# Substitutions in a nanobody against a tail fiber protein

The target was a tail fiber protein, or possibly one domain of it: MDKKRLKSALSRDLDNQVYDETEEGIYFPRHGVMASGEYFDRINGGEWQRTPNLITKEGRIDAINTYIGSKAKPVGFYLALFSGAAAPADNWTAANFATVASEIVSLSEGYTLPTRAQFISTNATVDTFIDNMANVARLTIATASQLNVTGTALLTNSARGGTTGVLVSATKYPAARTFQDGDTYDVGYRFALTS

The starting nanobody, numbered sequentially like the target: QVQLQESGGGLVQAGGSLRLSCAASGTFHSLDPAGWYRQAPGKERELVASIRRDGFANYADSVKGRFTISRDNAKNTVYLQMNSLKPEDTAVYYCAVVDLVDPRTNYVDTYWGQGTQVTVSS

Folding the sequences together gives this model.
Amino acid sequence: MDKKRLKSALSRDLDNQVYDETEEGIYFPRHGVMASGEYFDRINGGEWQRTPNLITKEGRIDAINTYIGSKAKPVGFYLALFSGAAAPADNWTAANFATVASEIVSLSEGYTLPTRAQFISTNATVDTFIDNMANVARLTIATASQLNVTGTALLTNSARGGTTGVLVSATKYPAARTFQDGDTYDVGYRFALTS
Amino acid sequence: QVQLQESGGGLVQAGGSLRLSCAASGTFHSLDPAGWYRQAPGKERELVASIRRDGFANYADSVKGRFTISRDNAKNTVYLQMNSLKPEDTAVYYCAVVDLVDPRTNYVDTYWGQGTQVTVSS
Repeated sequence: MDKKRLKSALSRDLDNQVYDETEEGIYFPRHGVMASGEYFDRINGGEWQRTPNLITKEGRIDAINTYIGSKAKPVGFYLALFSGAAAPADNWTAANFATVASEIVSLSEGYTLPTRAQFISTNATVDTFIDNMANVARLTIATASQLNVTGTALLTNSARGGTTGVLVSATKYPAARTFQDGDTYDVGYRFALTS
Repeated sequence: QVQLQESGGGLVQAGGSLRLSCAASGTFHSLDPAGWYRQAPGKERELVASIRRDGFANYADSVKGRFTISRDNAKNTVYLQMNSLKPEDTAVYYCAVVDLVDPRTNYVDTYWGQGTQVTVSS
């Protein structure tokens, strides 16, 4: 196997963003449709922070099965917060999310909404993205001292600490967000298809 | 490969206490984080408590103040102390432990215990 074809094969096995295919085995970025996502967050109405996501393998399979396949569309999508040190991996799932991410599941050391926050989206019209920025998830933080949040995830089940449904995407922030009791936290997510 | 041995379940009167243990053995890199889940008949399996290797613990609201999760990193064992038990705590309890498989990809394996029955009688 020549060096060019070996590099292409190795790159293709990781995920969509390292997926390379070329004419005659020369390695160039693939030109096609790219699925991407971005999380938005802000504390107390401050400036928006933007963080790229990882769309998990579980999430990509569900997207294909519900769009072109025969799987019923999820009833809803929900935003979860987590406090773990680990960055999302492609093999994270809804089943292990609460533990692997150290999901924030408490009303008194977390946020006061008893479920994960509903993702209320606006359908795409002209541009090829969908987001909840017209109806951001707004959370009120509760803590006895200080709460740290390291990331956000999108799931198809509303139960905090639950194990069912699909983990669509997740992100770990470049720096943890730190909160005092009563802080407000706005969370948004945008999913886009680009070429 | 990780094997988990759960123990400490059983039948207890309301107001009583139980201590669950989950001992990990075998080949692993790190066991971080770990947690306890429970599943009552007809309900979804839900997180009860989780704990990181640094000791930071997280609790479901339904058990906060009554249950305490702890870990002994030298023994690779996670504990759940359950006090002031209520009939609503009746469920099968599952230990979950995360092992970092590949730090380059952040891939993890999650190991689940076989489950231990906790029954709280009125």

All structures and binding outcomes described here were computed, and none was measured.

## P33Q and N106I

The first candidate combined P33Q in CDR1 with N106I in CDR3, and its predicted affinity decreased sharply. In the starting design, binder P33 rested against T99 and V100 in a target helix, while binder N106 only grazed the target stretch around A87 and W92. The candidate could not be placed reliably on the target, so neither substitution could be blamed individually. The starting design remained the parent sequence.

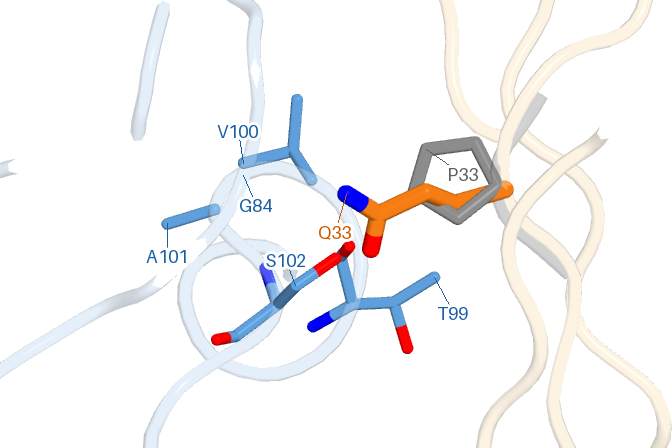
P33Q laid onto the earlier pose near target T99, V100 and S102, with the old side chain gray, the new one orange and target residues blue. Throughout, dashed lines are the polar contacts of just the one model drawn; only those that persist from model to model count as bonds in the text.

## V98S

V98S in CDR3 was predicted to weaken binding. The binder's valine had made a hydrophobic contact with target V100, whereas serine hardly reached T99 or V100. A smaller, polar side chain probably left this nonpolar patch poorly covered, and valine was retained.

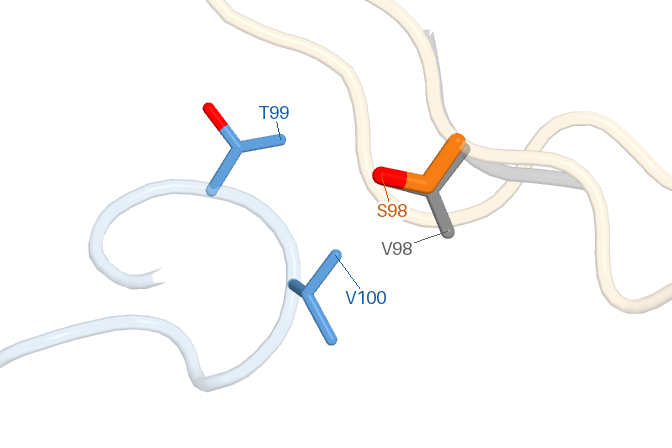
V98S beside target T99 and V100.

## T110L

With T110L in CDR3, the complex was predicted to be strongly destabilized. Binder T110 had both hydrogen-bonded to and lain against N96 in the target helix. Leucine is larger and has no hydroxyl group, and either difference could have mattered, but the candidate gave no dependable pose to inspect. It was discarded.

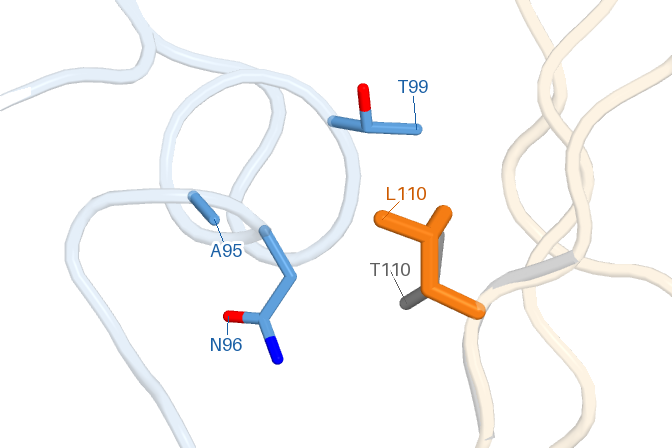
T110L near target A95, N96 and T99.

## G35W

G35W, at the end of CDR1, was predicted to impair binding severely. The binder's glycine had been in marginal contact with target T99, and with tryptophan no reliable binding arrangement emerged. The position may have had little room for a side chain, so close to the target helix. The parent sequence was unchanged.

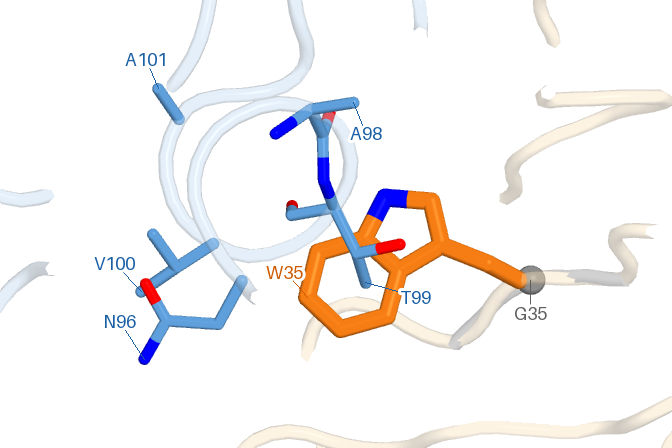
G35W laid onto the earlier pose near target N96, A98, T99 and V100.

## G35S

The much smaller substitution G35S also brought a large decrease in predicted affinity. Serine made no consistent target contact, and the nanobody shifted. Binder K64 gained a salt bridge to target E109 and binder N106 met target A87, but binder P33 and Y37 lost packing against the target helix.

Since both small and large replacements fared badly, this position probably depended on glycine's lack of a side chain or on its backbone freedom. G35 was kept.

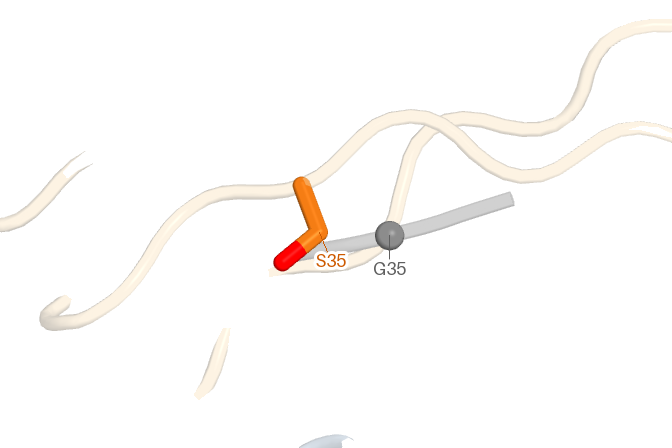
G35S, with no target residue close enough to be drawn.

## T105I and V108L

Together, the CDR3 substitutions T105I and V108L were predicted to weaken binding greatly. Binder T105 had only brushed target A89, but binder V108 had formed a backbone hydrogen bond to target N91 and nestled against target V100. Both replacements added hydrophobic bulk, which might have disturbed the loop's fit. Without a trustworthy pose the cause stayed unresolved, and both were dropped.

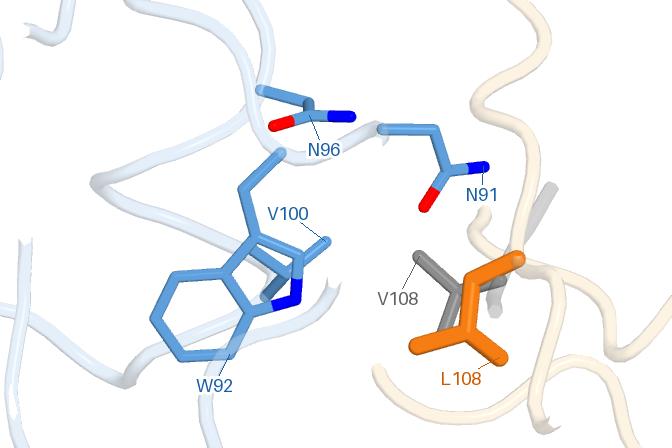
V108L near target N91, W92, N96 and V100.

## F56W

Predicted affinity increased with F56W in CDR2. The binder's phenylalanine had scarcely reached S83 in a target loop, whereas tryptophan lay against it. The larger indole ring probably closed a gap at the edge of the interface while preserving the position's aromatic character. This candidate became the parent sequence.

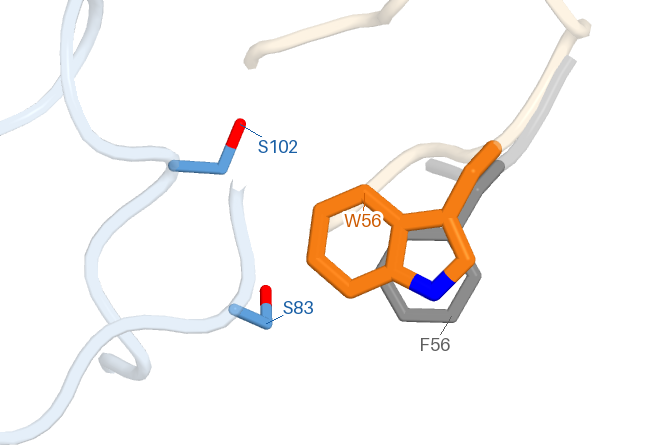
F56W beside target S83 and S102.

## Y59L and V98F

The pairing of Y59L in CDR2 with V98F in CDR3 was predicted to destabilize the complex. Binder position 59 stayed peripheral, with leucine keeping only a faint contact with target V105. Binder F98 spread across target N96, T99 and V100, where valine had mainly met V100.

Elsewhere, binder S50 and N106 gained contacts, but binder Y37 lost packing with target T99, L47 lost it with target V105, and R52 lost its hydrogen bond to the target S83 backbone. The bulky ring may have displaced these neighbours, although Y59L could also have contributed. Neither substitution was kept.

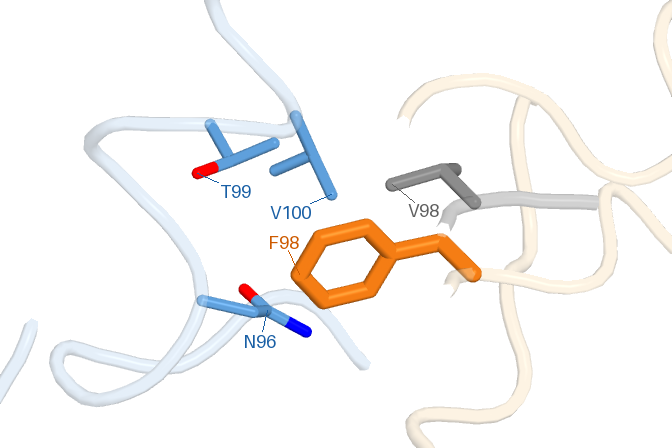
V98F against target N96, T99 and V100.

## P33N

P33N in CDR1 was predicted to strengthen binding. Proline had offered only nonpolar contact with target T99 and V100. Asparagine stayed against T99 and added hydrogen bonds to the target backbone at T99 and V100, as well as to target S102. Binder R52 also settled against S102, while binder R45 lost a backbone hydrogen bond to target T163 and binder L47 lost contact with target A98.

The short amide seemed well suited to the polar groups exposed at the end of the helix. Glutamine has the same amide on a longer arm, but it had been tried only with N106I, so length could not be established as the difference. P33N joined F56W in the parent sequence.

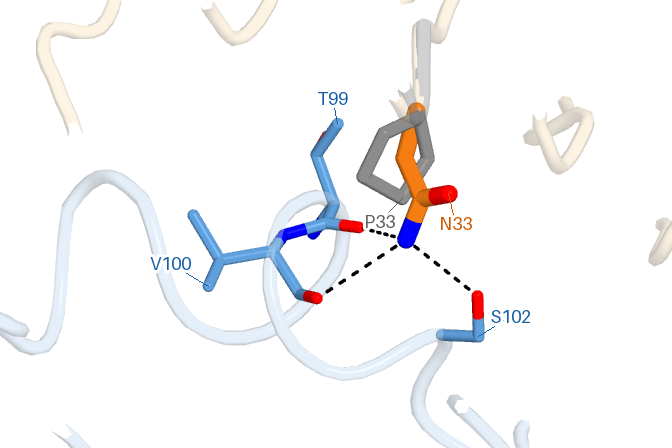
P33N beside target T99, V100 and S102.

## R52Y and Y107R

Predicted affinity decreased steeply when R52Y in CDR2 was combined with Y107R in CDR3. Binder R52 had hydrogen-bonded to the target S83 backbone and leaned on target S102, while binder Y107 had covered D90 and N91 in a target loop. Tyrosine cannot reproduce arginine's flexible reach, and placing arginine near the acidic D90 did not guarantee a useful salt bridge. No credible pose was obtained, the two effects could not be separated, and the candidate was set aside.

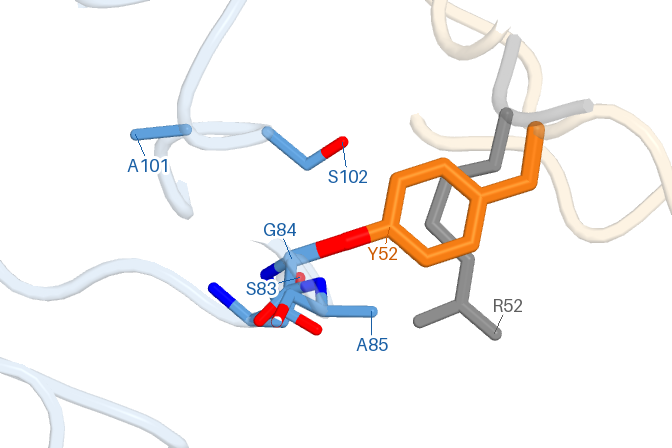
R52Y near target S83, G84 and S102.

## Y107I and V108F

The adjacent CDR3 substitutions Y107I and V108F were predicted to impair binding markedly. Isoleucine lost the binder tyrosine's contacts with target D90 and N91 and found no lasting replacement. Binder F108 kept the backbone hydrogen bond to target N91 and pressed against A89, N91, W92 and V100, and binder N106 gained a hydrogen bond to the target A87 backbone.

These additions did not translate into a better result. The loss at position 107 or strain from the larger ring may have outweighed them, and the parent sequence stood.

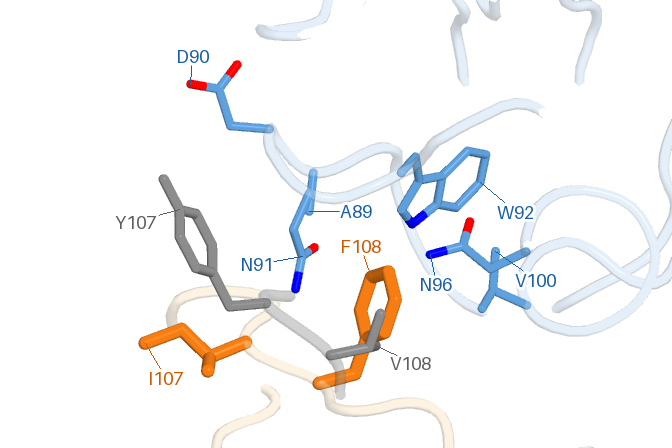
V108F and Y107I near target D90, N91, W92 and V100.

## S50T and Y107L

S50T in CDR2 and Y107L in CDR3 were together predicted to improve binding. Binder S50 had made no persistent target contact, whereas threonine lightly touched target A98, T99 and S102. Binder L107 remained against target N91 but gave up D90.

The binder framework also lost interactions: the E44 hydrogen bond to target T164, R45 packing with target T163, and the backbone hydrogen bond between L47 and target G161. The contacts alone therefore did not explain the gain. Both substitutions were carried into the parent sequence.

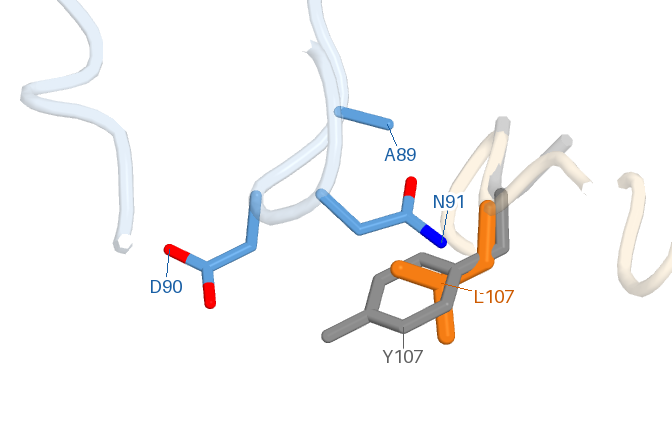
Y107L beside target A89, D90 and N91.

## T50S

Reverting CDR2 with T50S, while keeping L107, was predicted to weaken binding. Serine retained a faint contact with target A98 but no longer reached T99 or S102. Binder E44 and R45 regained interactions with target T164 and T163, evidently without making up the difference.

This candidate isolated the contribution of binder T50, whose extra methyl group probably filled a small space beside the helix. It did not show whether Y107L had helped. Threonine was retained.

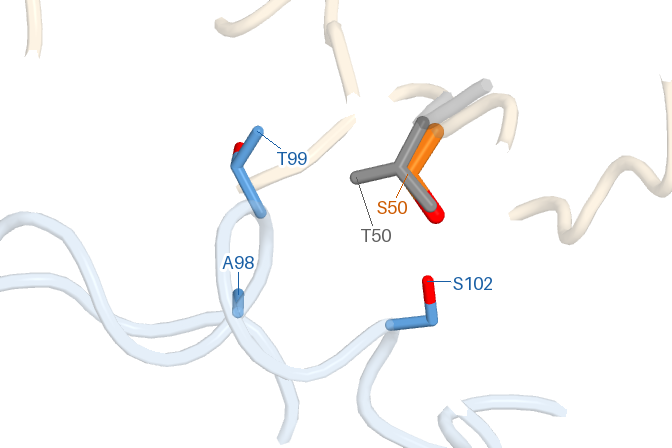
T50S near target A98, T99 and S102.

## T110W

T110W in CDR3 produced a large decrease in predicted affinity. Tryptophan still lay against target N96, but the hydrogen bond made by the binder's threonine was gone. Taken with T110L, this suggested that the site needed a compact hydrogen-bonding side chain and that hydrophobic bulk was no substitute. T110 stayed.

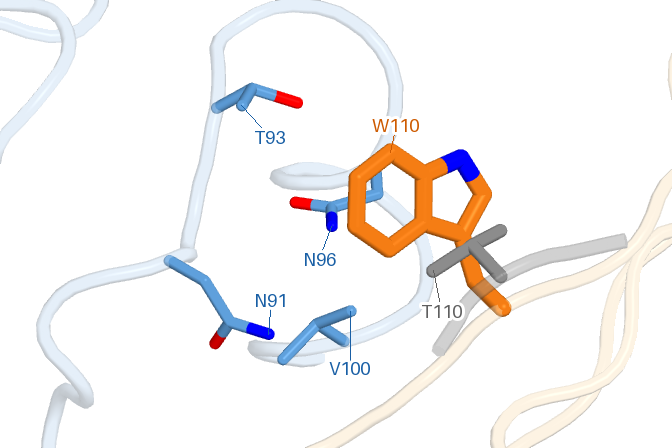
T110W near target N91, N96 and V100.

## L107K

L107K in CDR3 was predicted to destabilize the complex. The binder's leucine had fitted against target N91, whereas lysine only skimmed A89 and N91 and formed no salt bridge with nearby D90. The flexible, charged chain apparently gave up packing without an electrostatic return, and leucine was kept.

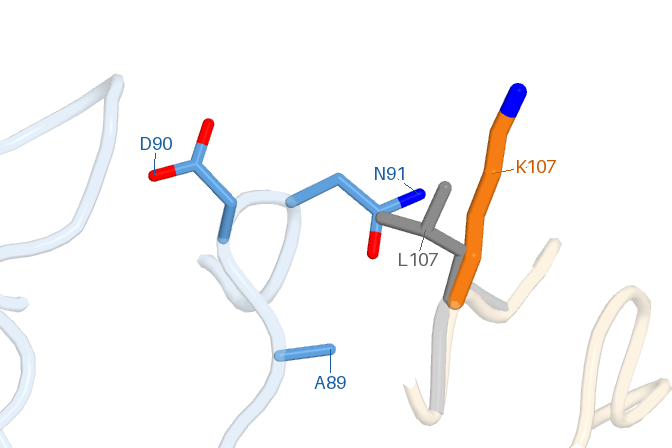
L107K beside target A89, D90 and N91.

## The final design and the target's preferences

The best design carried P33N, S50T, F56W and Y107L. It was predicted to bind much more strongly than the starting nanobody, with a confidently modelled interface.

Its sequence was: QVQLQESGGGLVQAGGSLRLSCAASGTFHSLDNAGWYRQAPGKERELVATIRRDGWANYADSVKGRFTISRDNAKNTVYLQMNSLKPEDTAVYYCAVVDLVDPRTNLVDTYWGQGTQVTVSS

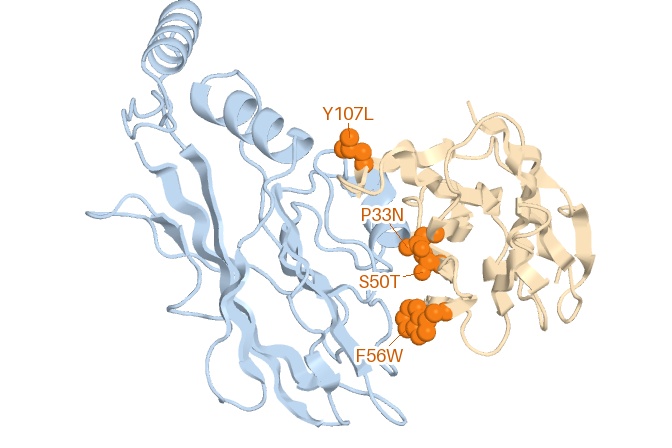
The whole final complex, with the target pale blue, the binder pale orange and side chains that differ from the start as orange spheres.

The predictions favored a close fit around the target helix containing N96, T99 and V100. On the binder, this meant a short amide at position 33, glycine at 35, threonine at 50, a compact hydrophobic valine at 98, and a small hydrogen-bonding threonine at 110. Binder Y37, which was never varied, also hydrogen-bonded to target T99.

At the flanking target loops, the predictions favored a large aromatic at binder position 56 against S83, and leucine over lysine at 107 against N91. Binder R52 and V108 hydrogen-bonded to target S83 and N91, respectively, and were best left in place, although they were changed only in pairs. Untested support came from binder L47 against target V105 and G161, N58 at the target E103 backbone, K64 at target S108, and D61, which hydrogen-bonded to target S106 and L107 and formed a salt bridge with R160.

The predictions disfavored a side chain at binder position 35, bulky replacements at 110, serine at 50 or 98, and lysine at 107. Candidates that enlarged position 98 or 108 also fared poorly, even when they added contacts, though each carried a second substitution.